Side-chain changes in a nanobody against a Bacteroidota glyoxalase

Target glyoxalase sequence, possibly a single domain of the protein: MNVARIKETCIYVTNLQTAKTFYNTMLRLPLISFVEERHVFFRAGESVLLCFVAAKTLQEKELPPHGASGPVHFAFEVESNEYDKTLWEVKEAGIEILHEHNWDGHHRSFYFHDPDKNLLEVIEEGLWEADVE

Starting nanobody (VHH) sequence: EVQLVESGGGLVQPGRSLTLSCAASGFSVSDSVMGWYRQAPGKQRELVALIFFSYINYADSVKGRFTISRDNAKNSIYLQMNSLRPEDTALYYCAKVTLEEDGGTSGLERYWGQGTQVTVSS

In silico complex, binder last:
């Protein structure tokens, strides 16, 4: 299987308007789709972030059902020259930064919660691109 | 027209409490990103507390002392300020936060009320 990328990151949210406000308005992710009682979808660079209502998608009839509950973790990657600006923008939006980490002296991450306590990370490009041992 | 009217400020002694109120008109607080900000003399306006739907956040300097709340029936937000300190002295503003069309650095725009003065002094 020759995978180019993980295309879709799927999470489950308790309130679609809260998620839309958080991810589109506060984090500036472009809105792709909003379907009341079902989902809100966002562009995240070349990938997509899909937010669902688990109660609805567990009862899906046209597609295989899916759903989950409880907080999860995922990360956005930003270019190195965008990291400090991105951190400032998230702080300026009024979002609490839970932790900042320096992995290897060269690559950084910061962490915050979404409204459902999912743990979001913004990681600086470069940490995972080590192809040479 | 978006209107925000703050009230409840005053002169209080350190360690005492105040409740600020913000009555909104021209929009619904239930659908909005709302916040309390403050500006001390000679300083920049800073976020105190933010609320939208179930999401609430506080500035580190006020955590555990201040509580933001919303009453959708009265179309109002509140700030309960406990254990007040002299450094809490400021003009307090209610704000509606929206996405700025052409985006400044943050890409957010704020609609302000006139402010209510809080003075914490012996």
């Amino acid at each position: 299987m020759n995978v180019a990328r993980i295309k879709e990151t799927c999470i489950y949210v308790t309130n679609l308007q809260t998620a839309k406000t958080f991810y589109n308005t506060m984090l500036r992710l472009p809105l792709i789709s909003f379907v009341e009682e079902r989902h809100v979808f966002f562009r995240a660079g070349e990938s997509v972030l899909l937010c669902f209502v688990a109660a609805k998608t567990l009862q899906e009839k046209e597609l295989p059902p899916h759903g989950a509950s409880g907080p999860v973790h995922f990360a956005f990657e930003v270019e190195s020259n965008e990291y400090d600006k991105t951190l400032w923008e998230v702080k300026e939006a009024g979002i609490e930064i839970l932790h900042e980490h320096n992995w290897d002296g060269h690559h950084r991450s910061f962490y915050f919660h979404d409204p459902d306590k999912n743990l979001l990370e913004v990681i600086e490009e470069g940490l995972w691109e080590a192809d040479v041992e | 027209e978006v209107q925000l009217v703050e009230s409840g400020g005053g002169l209080v002694q350190p360690g005492r409490s105040l409740t600020l109120s913000c009555a909104a008109s021209g929009f619904s607080v239930s659908d909005s990103v709302m916040g309390w900000y403050r500006q001390a003399p000679g300083k920049q306006r800073e976020l105190v507390a933010l609320i939208f739907f179930s999401y609430i956040n506080y500035a580190d300097s006020v955590k555990g002392r201040f509580t933001i709340s919303r009453d959708n029936a009265k179309n109002s937000i509140y700030l309960q300020m406990n254990s007040l300190r002299p450094e809490d002295t400021a003009l307090y503003y209610c704000a509606k936060v929206t996405l700025e069309e052409d985006g400044g650095t943050s890409g957010l725009e704020r609609y302000w009320g006139q402010g209510t003065q809080v003075t914490v002094s012996s």

The site on the target was built around two helical stretches, one spanning Q17 to M26 and the other carrying E92 and A93, together with loop residues including R28, G94, E96 and P115. It offered nonpolar surface at F22 and M26, hydroxyl groups at T18, T21 and T25, and charges of both signs. The nanobody met it mainly with its second and third complementarity-determining loops, CDR2 and CDR3, helped by CDR1 and the framework.

Residues are numbered sequentially along each chain, with no antibody numbering scheme, and each candidate was made from the running best and compared with it. All structures and effects on binding are a model's predictions, presumably reasonable but never measured.

1. The change R110H, in the binder's CDR3, lowered predicted affinity. In the starting design, R110 formed a salt bridge with target E92 and a hydrogen bond to that residue's backbone. With histidine, the model could not place the nanobody reliably, so there were no new contacts to inspect. Histidine is shorter than arginine and mostly uncharged at neutral pH, which probably made it a poor partner for the glutamate.

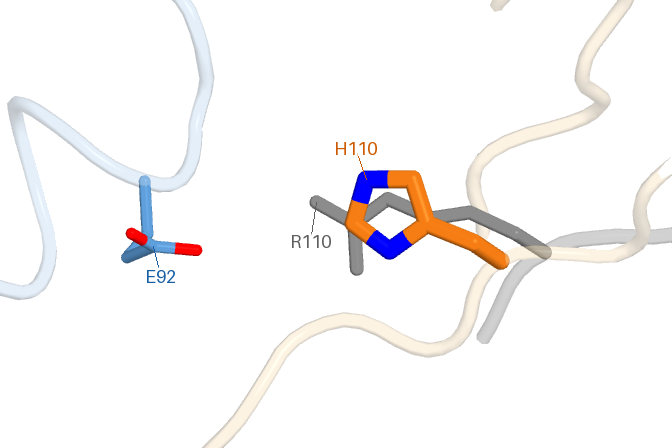
R110H beside target E92, with the old side chain in gray, the new one in orange and the target residue in blue. Here and below, any dashes link polar atoms that lie close in one sampled model; the text goes by what most predictions agree on, which may be fewer bonds.

2. With L99W in CDR3, the nanobody was less likely to bind, by the model. The leucine had rested against target T25 and R28, whereas the tryptophan candidate had no dependable binding geometry. A large, rigid indole ring may have been hard to fit into the space beside those residues.

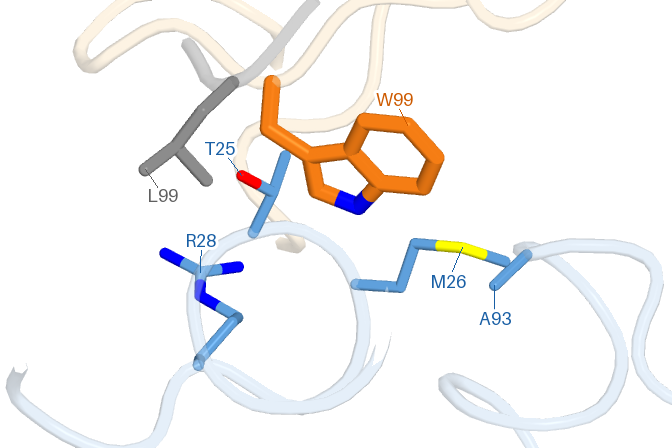
L99W with target T25, M26, R28 and A93.

3. Threonine at the binder's position 110, the change R110T, was predicted to impair binding. The modelled complex was too uncertain to show what became of the links to target E92. Threonine can form hydrogen bonds, but it has neither the reach nor the charge of arginine. Read alongside the histidine result, this suggested that polarity alone was not enough here.

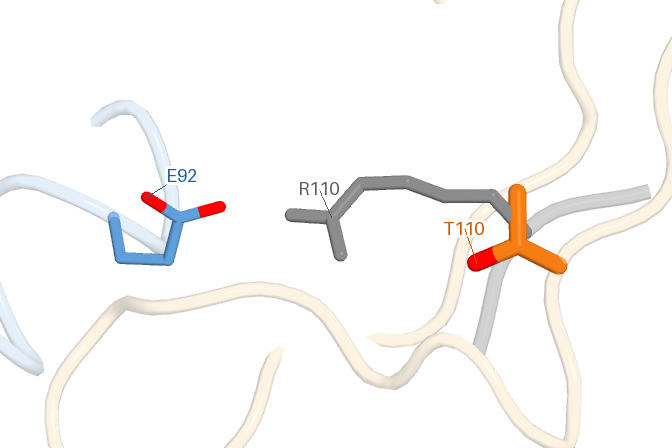
R110T near target E92, with the variant laid onto the earlier design's pose.

4. The CDR3 change S106G left predicted affinity about the same. Serine had only grazed target R28, and glycine did likewise, so the hydroxyl seemed to contribute little in this setting. Elsewhere, binder N57 lost its contact with target E96 at no evident cost. The change was not kept.

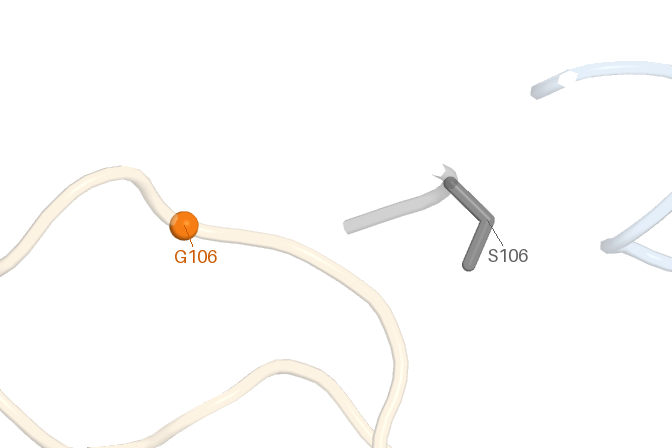
S106G, with the old binder laid onto the new pose and no target residue close enough to be drawn.

5. Y55F, in CDR2, made binding less likely in the model. The tyrosine had lain against target F22 and P115, and no trustworthy arrangement emerged for its replacement. Phenylalanine keeps the aromatic ring, so those nonpolar contacts did not explain the loss. The hydroxyl presumably mattered, although it had shown no hydrogen bond to the target.

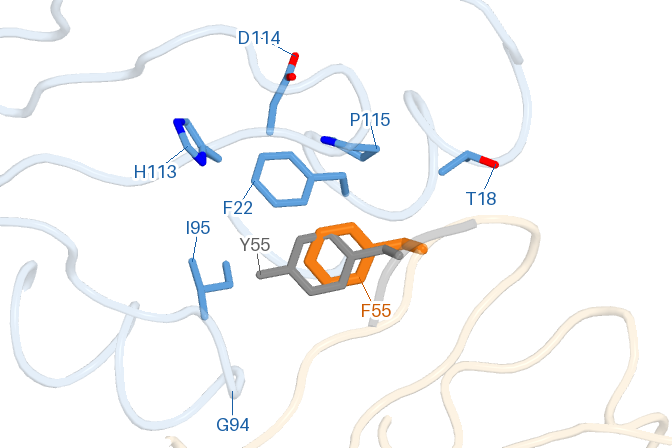
Y55F among target residues including T18, F22, G94 and P115.

6. This candidate combined N57S in CDR2 with L108T in CDR3, and its predicted affinity was lower. Binder N57 had hydrogen-bonded to the backbone of target G94 and touched E96, while L108 had covered target A93. The new contacts could not be determined. Serine may have been too short for the hydrogen bond, or threonine too small and polar for the alanine, but the two effects could not be separated. The starting design remained the running best.

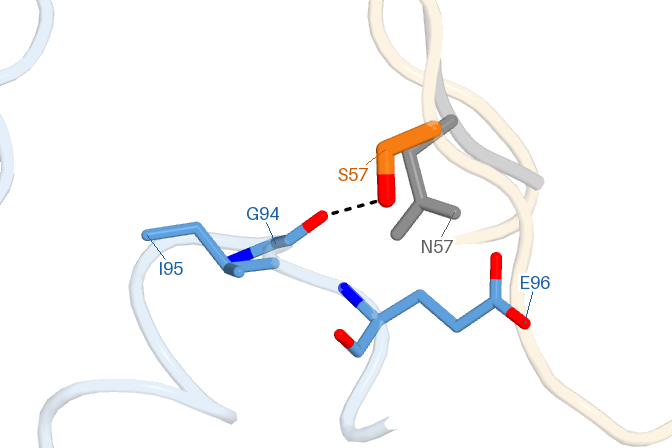
N57S with target G94, I95 and E96.

7. With L99K in CDR3, predicted affinity was higher. Lysine kept the contacts that leucine had made with target T25 and R28, and added a hydrogen bond to target N24. Its flexible carbon chain could plausibly stand in for leucine while carrying an amino group out to a polar partner, an option that tryptophan had not offered. Elsewhere, binder S54 gained a hydrogen bond to target T18, and binder N57 lost touch with target E96, so the benefit may not have been wholly local. This candidate became the running best.

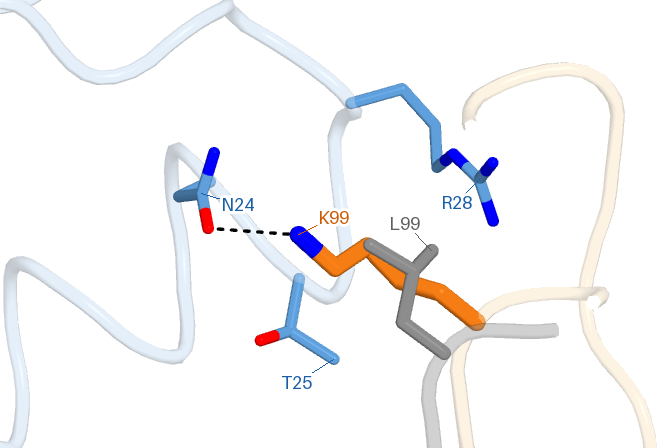
L99K with target N24, T25 and R28.

8. The model judged the nanobody less likely to bind after T105W in CDR3. Threonine had made only glancing contact with target R28, and the tryptophan candidate could not be positioned with confidence. Losing so faint a contact hardly accounted for the result. The bulky ring might instead have crowded the interface or altered the shape of the loop.

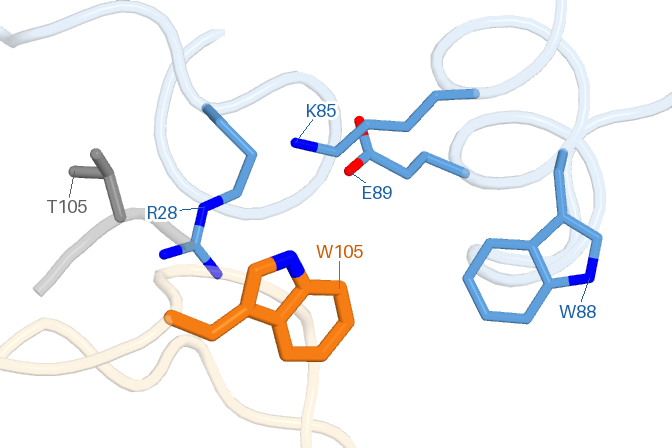
T105W laid onto the earlier design's pose, with target R28, K85, W88 and E89.

9. G104E, also in CDR3, made no appreciable difference to predicted binding. Glycine had just brushed target R28, whereas the glutamate formed a hydrogen bond to it through its own backbone. An acid near an arginine might be expected to form a salt bridge, but none appeared, which may be why the added charge brought no gain. The running best kept G104.

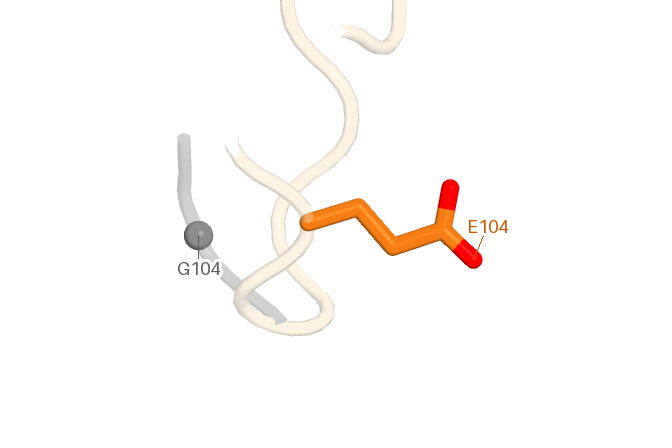
G104E, with the old binder laid onto the new pose and no target residue near enough to be drawn.

10. Made together, L50R in CDR2 and G107M in CDR3 were predicted to impair binding severely. Binder L50 had sat against target G94, and the backbone of G107 had hydrogen-bonded to target R28. The model found no convincing complex for the pair. A glycine on the target allows close approach by a nonpolar side chain, and a long, charged arginine may have fitted that spot badly. Neither change was tested alone, however, so methionine could have contributed.

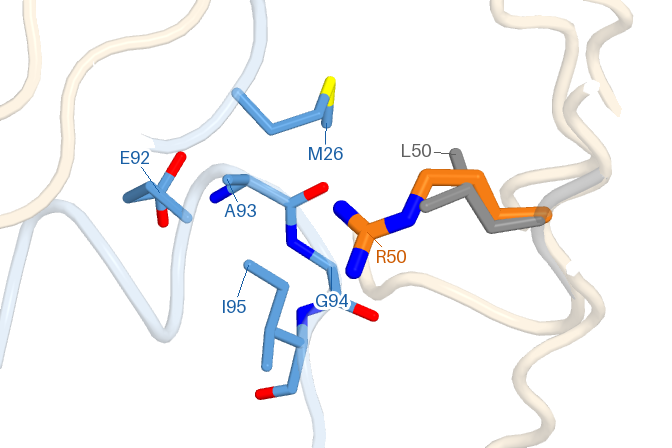
L50R laid onto the earlier design's pose, with target M26, E92, A93, G94 and I95.

11. Predicted affinity was far lower with L108D in CDR3. Leucine had made a nonpolar contact with target A93, and with aspartate the nanobody's placement became uncertain. The methyl group of alanine offers nothing to compensate a carboxylate for the water it sheds on burial. The loss therefore suggested a need for nonpolar character here, consistent with the earlier candidate that included L108T.

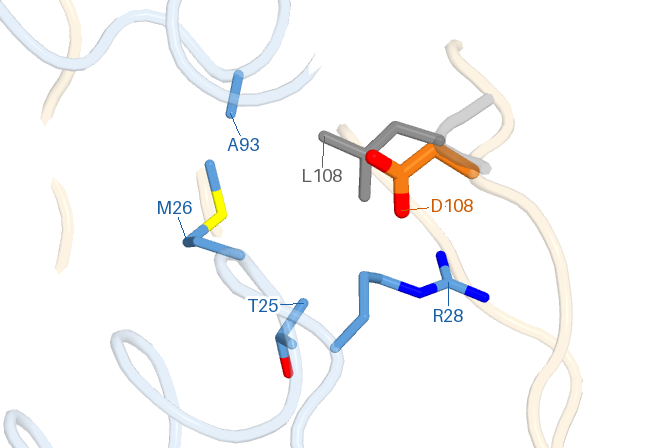
L108D laid onto the earlier design's pose, with target T25, M26, R28 and A93.

12. R110G, in CDR3, left the nanobody far less likely to bind, by the model. Glycine has no side chain to replace the arginine's salt bridge and hydrogen bond with target E92, and it may also have loosened the loop. No reliable complex was obtained. Histidine, threonine and glycine had now all fallen short, pointing to the value of a long, positively charged side chain. The running best still differed from the start only by L99K.

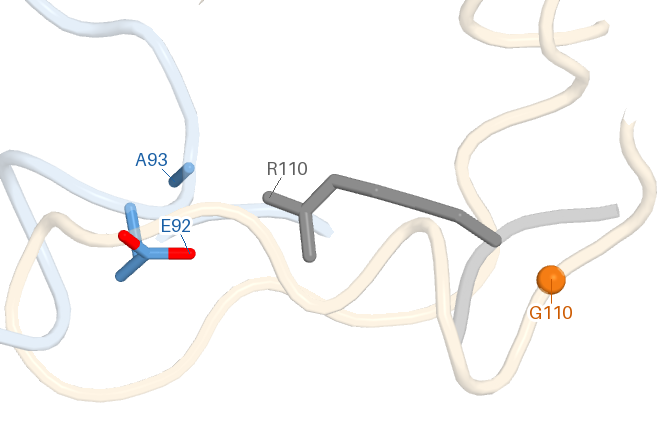
R110G laid onto the earlier design's pose, with target E92 and A93.

13. The CDR3 change G107Y was predicted to improve binding. Glycine had formed a backbone hydrogen bond to target R28, whereas tyrosine only skimmed that residue, so the contacts at this position did not explain the gain. One possibility is that replacing a flexible glycine restricted the loop to a more suitable shape. G107Y was carried forward with L99K in the new running best.

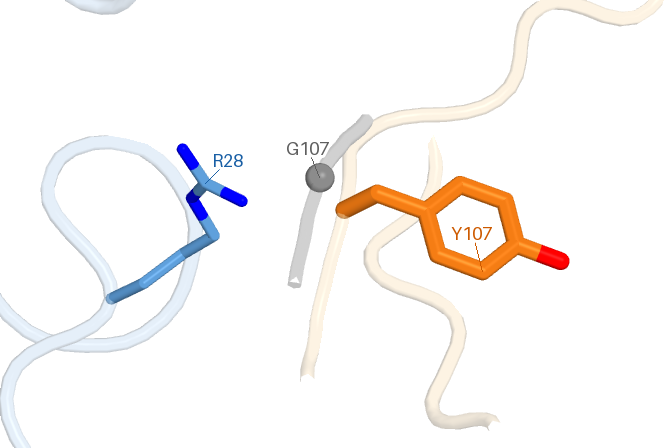
G107Y with target R28.

14. A candidate carrying L50N and F53S, both in CDR2, had much lower predicted affinity. In the running best, L50 met target G94, and F53 lay along target Q17, T18 and T21. Both changes exchanged nonpolar surface for polar groups, and the model no longer settled on a binding mode. As with L50R, a polar residue at position 50 accompanied a large loss, but again a second change prevented a firm attribution.

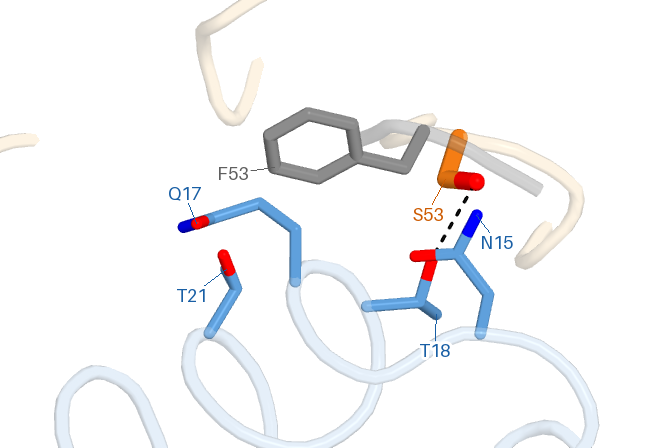
F53S with target N15, Q17, T18 and T21.

15. Pairing F53R in CDR2 with S106G in CDR3 made binding much less likely in the model. Besides the phenylalanine's contacts with target Q17, T18 and T21, this put at risk those of binder S106, which by now leaned on target R28 and hydrogen-bonded to it through its backbone. The new arrangement was too uncertain to read. Arginine may have suited the helix surface poorly, or glycine may have made CDR3 too mobile. S106G had been neutral earlier, but in a loop with different contacts.

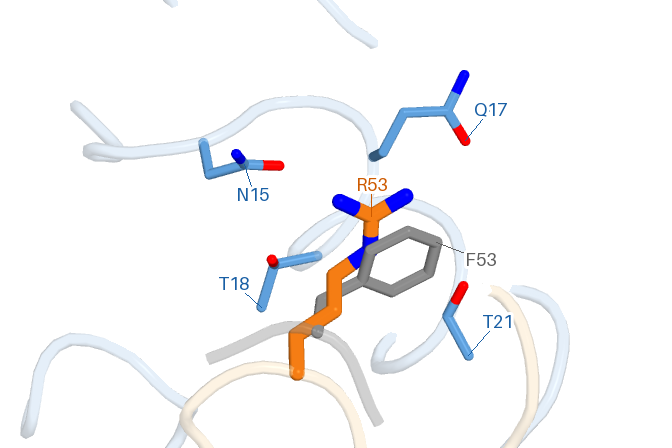
F53R with target N15, Q17, T18 and T21.

16. With F53S in CDR2 and S106E in CDR3, predicted affinity was essentially unchanged. Serine gave up the ring's contacts with target Q17 and T21, but still touched T18 and formed a hydrogen bond to it. E106 preserved both the backbone hydrogen bond and the close contact with target R28. Elsewhere, binder S54 lost its hydrogen bond to target T18, and binder Y55 its contact with target F22. Since F53S was tolerated here, L50N became the likelier cause of the loss in candidate 14, although compensation by S106E could not be excluded. Neither change was kept.

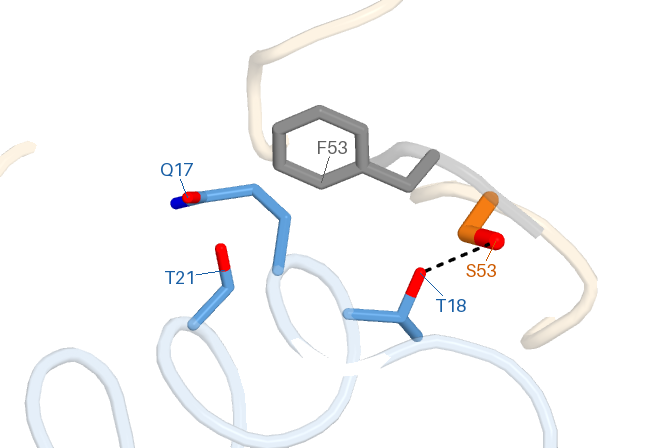
F53S with target Q17, T18 and T21.

17. S54D in CDR2 and T98V in CDR3 together raised predicted affinity. Aspartate retained the serine's hydrogen bond to target T18 and also fitted closely against that residue, while position 98 had no consistent target contact before or after. A carboxylate is a good acceptor for a threonine hydroxyl, which offered one explanation. Valine could also have helped by shaping the loop, so the credit belonged to the pair, and both entered the running best.

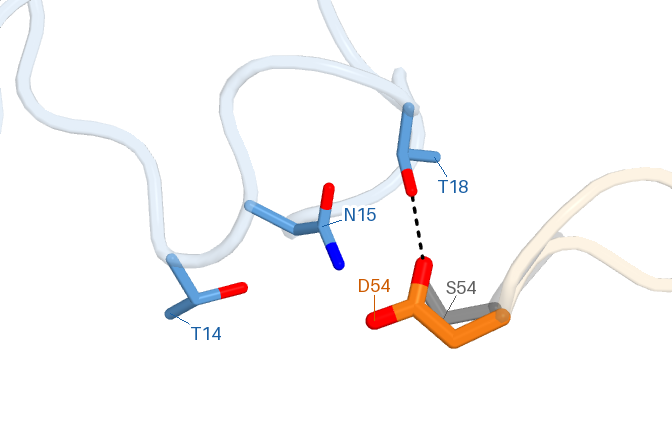
S54D with target T14, N15 and T18.

18. The CDR2 change F52Y was predicted to impair binding greatly. Phenylalanine had nestled among target T18, T21, F22 and M26, and the tyrosine candidate yielded no credible placement. In this snug, largely nonpolar patch, the added hydroxyl probably lacked either room or a hydrogen-bonding partner. The reverse exchange had been unfavorable at position 55, so these similar residues were not interchangeable at either place.

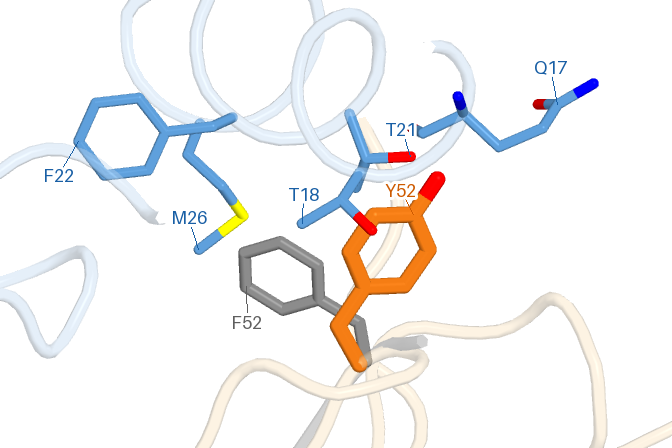
F52Y laid onto the earlier design's pose, with target Q17, T18, T21, F22 and M26.

The best design overall was candidate 17, which carried L99K, G107Y, S54D and T98V. By the model, it was far more likely to bind than the starting nanobody, and its interface was predicted with confidence.

Final nanobody sequence: EVQLVESGGGLVQPGRSLTLSCAASGFSVSDSVMGWYRQAPGKQRELVALIFFDYINYADSVKGRFTISRDNAKNSIYLQMNSLRPEDTALYYCAKVVKEEDGGTSYLERYWGQGTQVTVSS

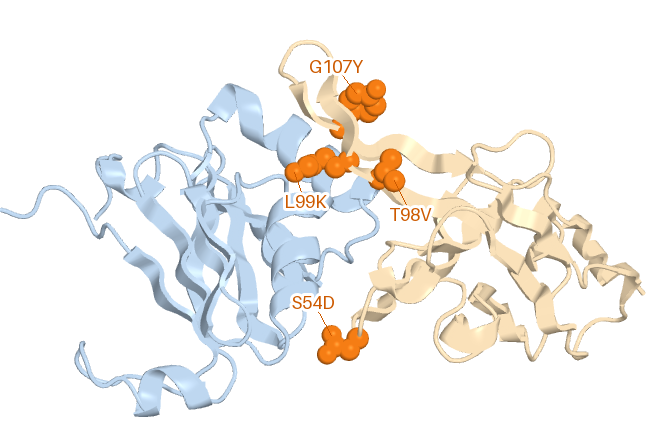
The whole final complex, with the target in pale blue, the binder in pale orange and the side chains that differ from the start as orange spheres.

Against this target, the predictions favored a binder with closely fitted nonpolar contacts and well-placed polar ones. In CDR2, that meant phenylalanine at 52 for the patch around target F22 and M26, and tyrosine at 55 beside target F22 and P115. In CDR3, it meant lysine at 99 to reach target N24, leucine at 108 over target A93, and arginine at 110 to pair with target E92. Tyrosine was preferred to glycine at 107, for reasons the contacts did not reveal. Support for binder L50 and N57 at target G94, and for binder D54 at target T18 together with V98, was less direct because it came from paired changes.

The predictions tolerated glutamate at binder position 104, and serine at 53 when accompanied by glutamate at 106. They argued against tryptophan at 99 or 105, an acid at 108, a shorter and uncharged residue at 110, and probably a polar or charged one at 50. They also disfavored adding a hydroxyl to the ring at 52 or removing the one at 55.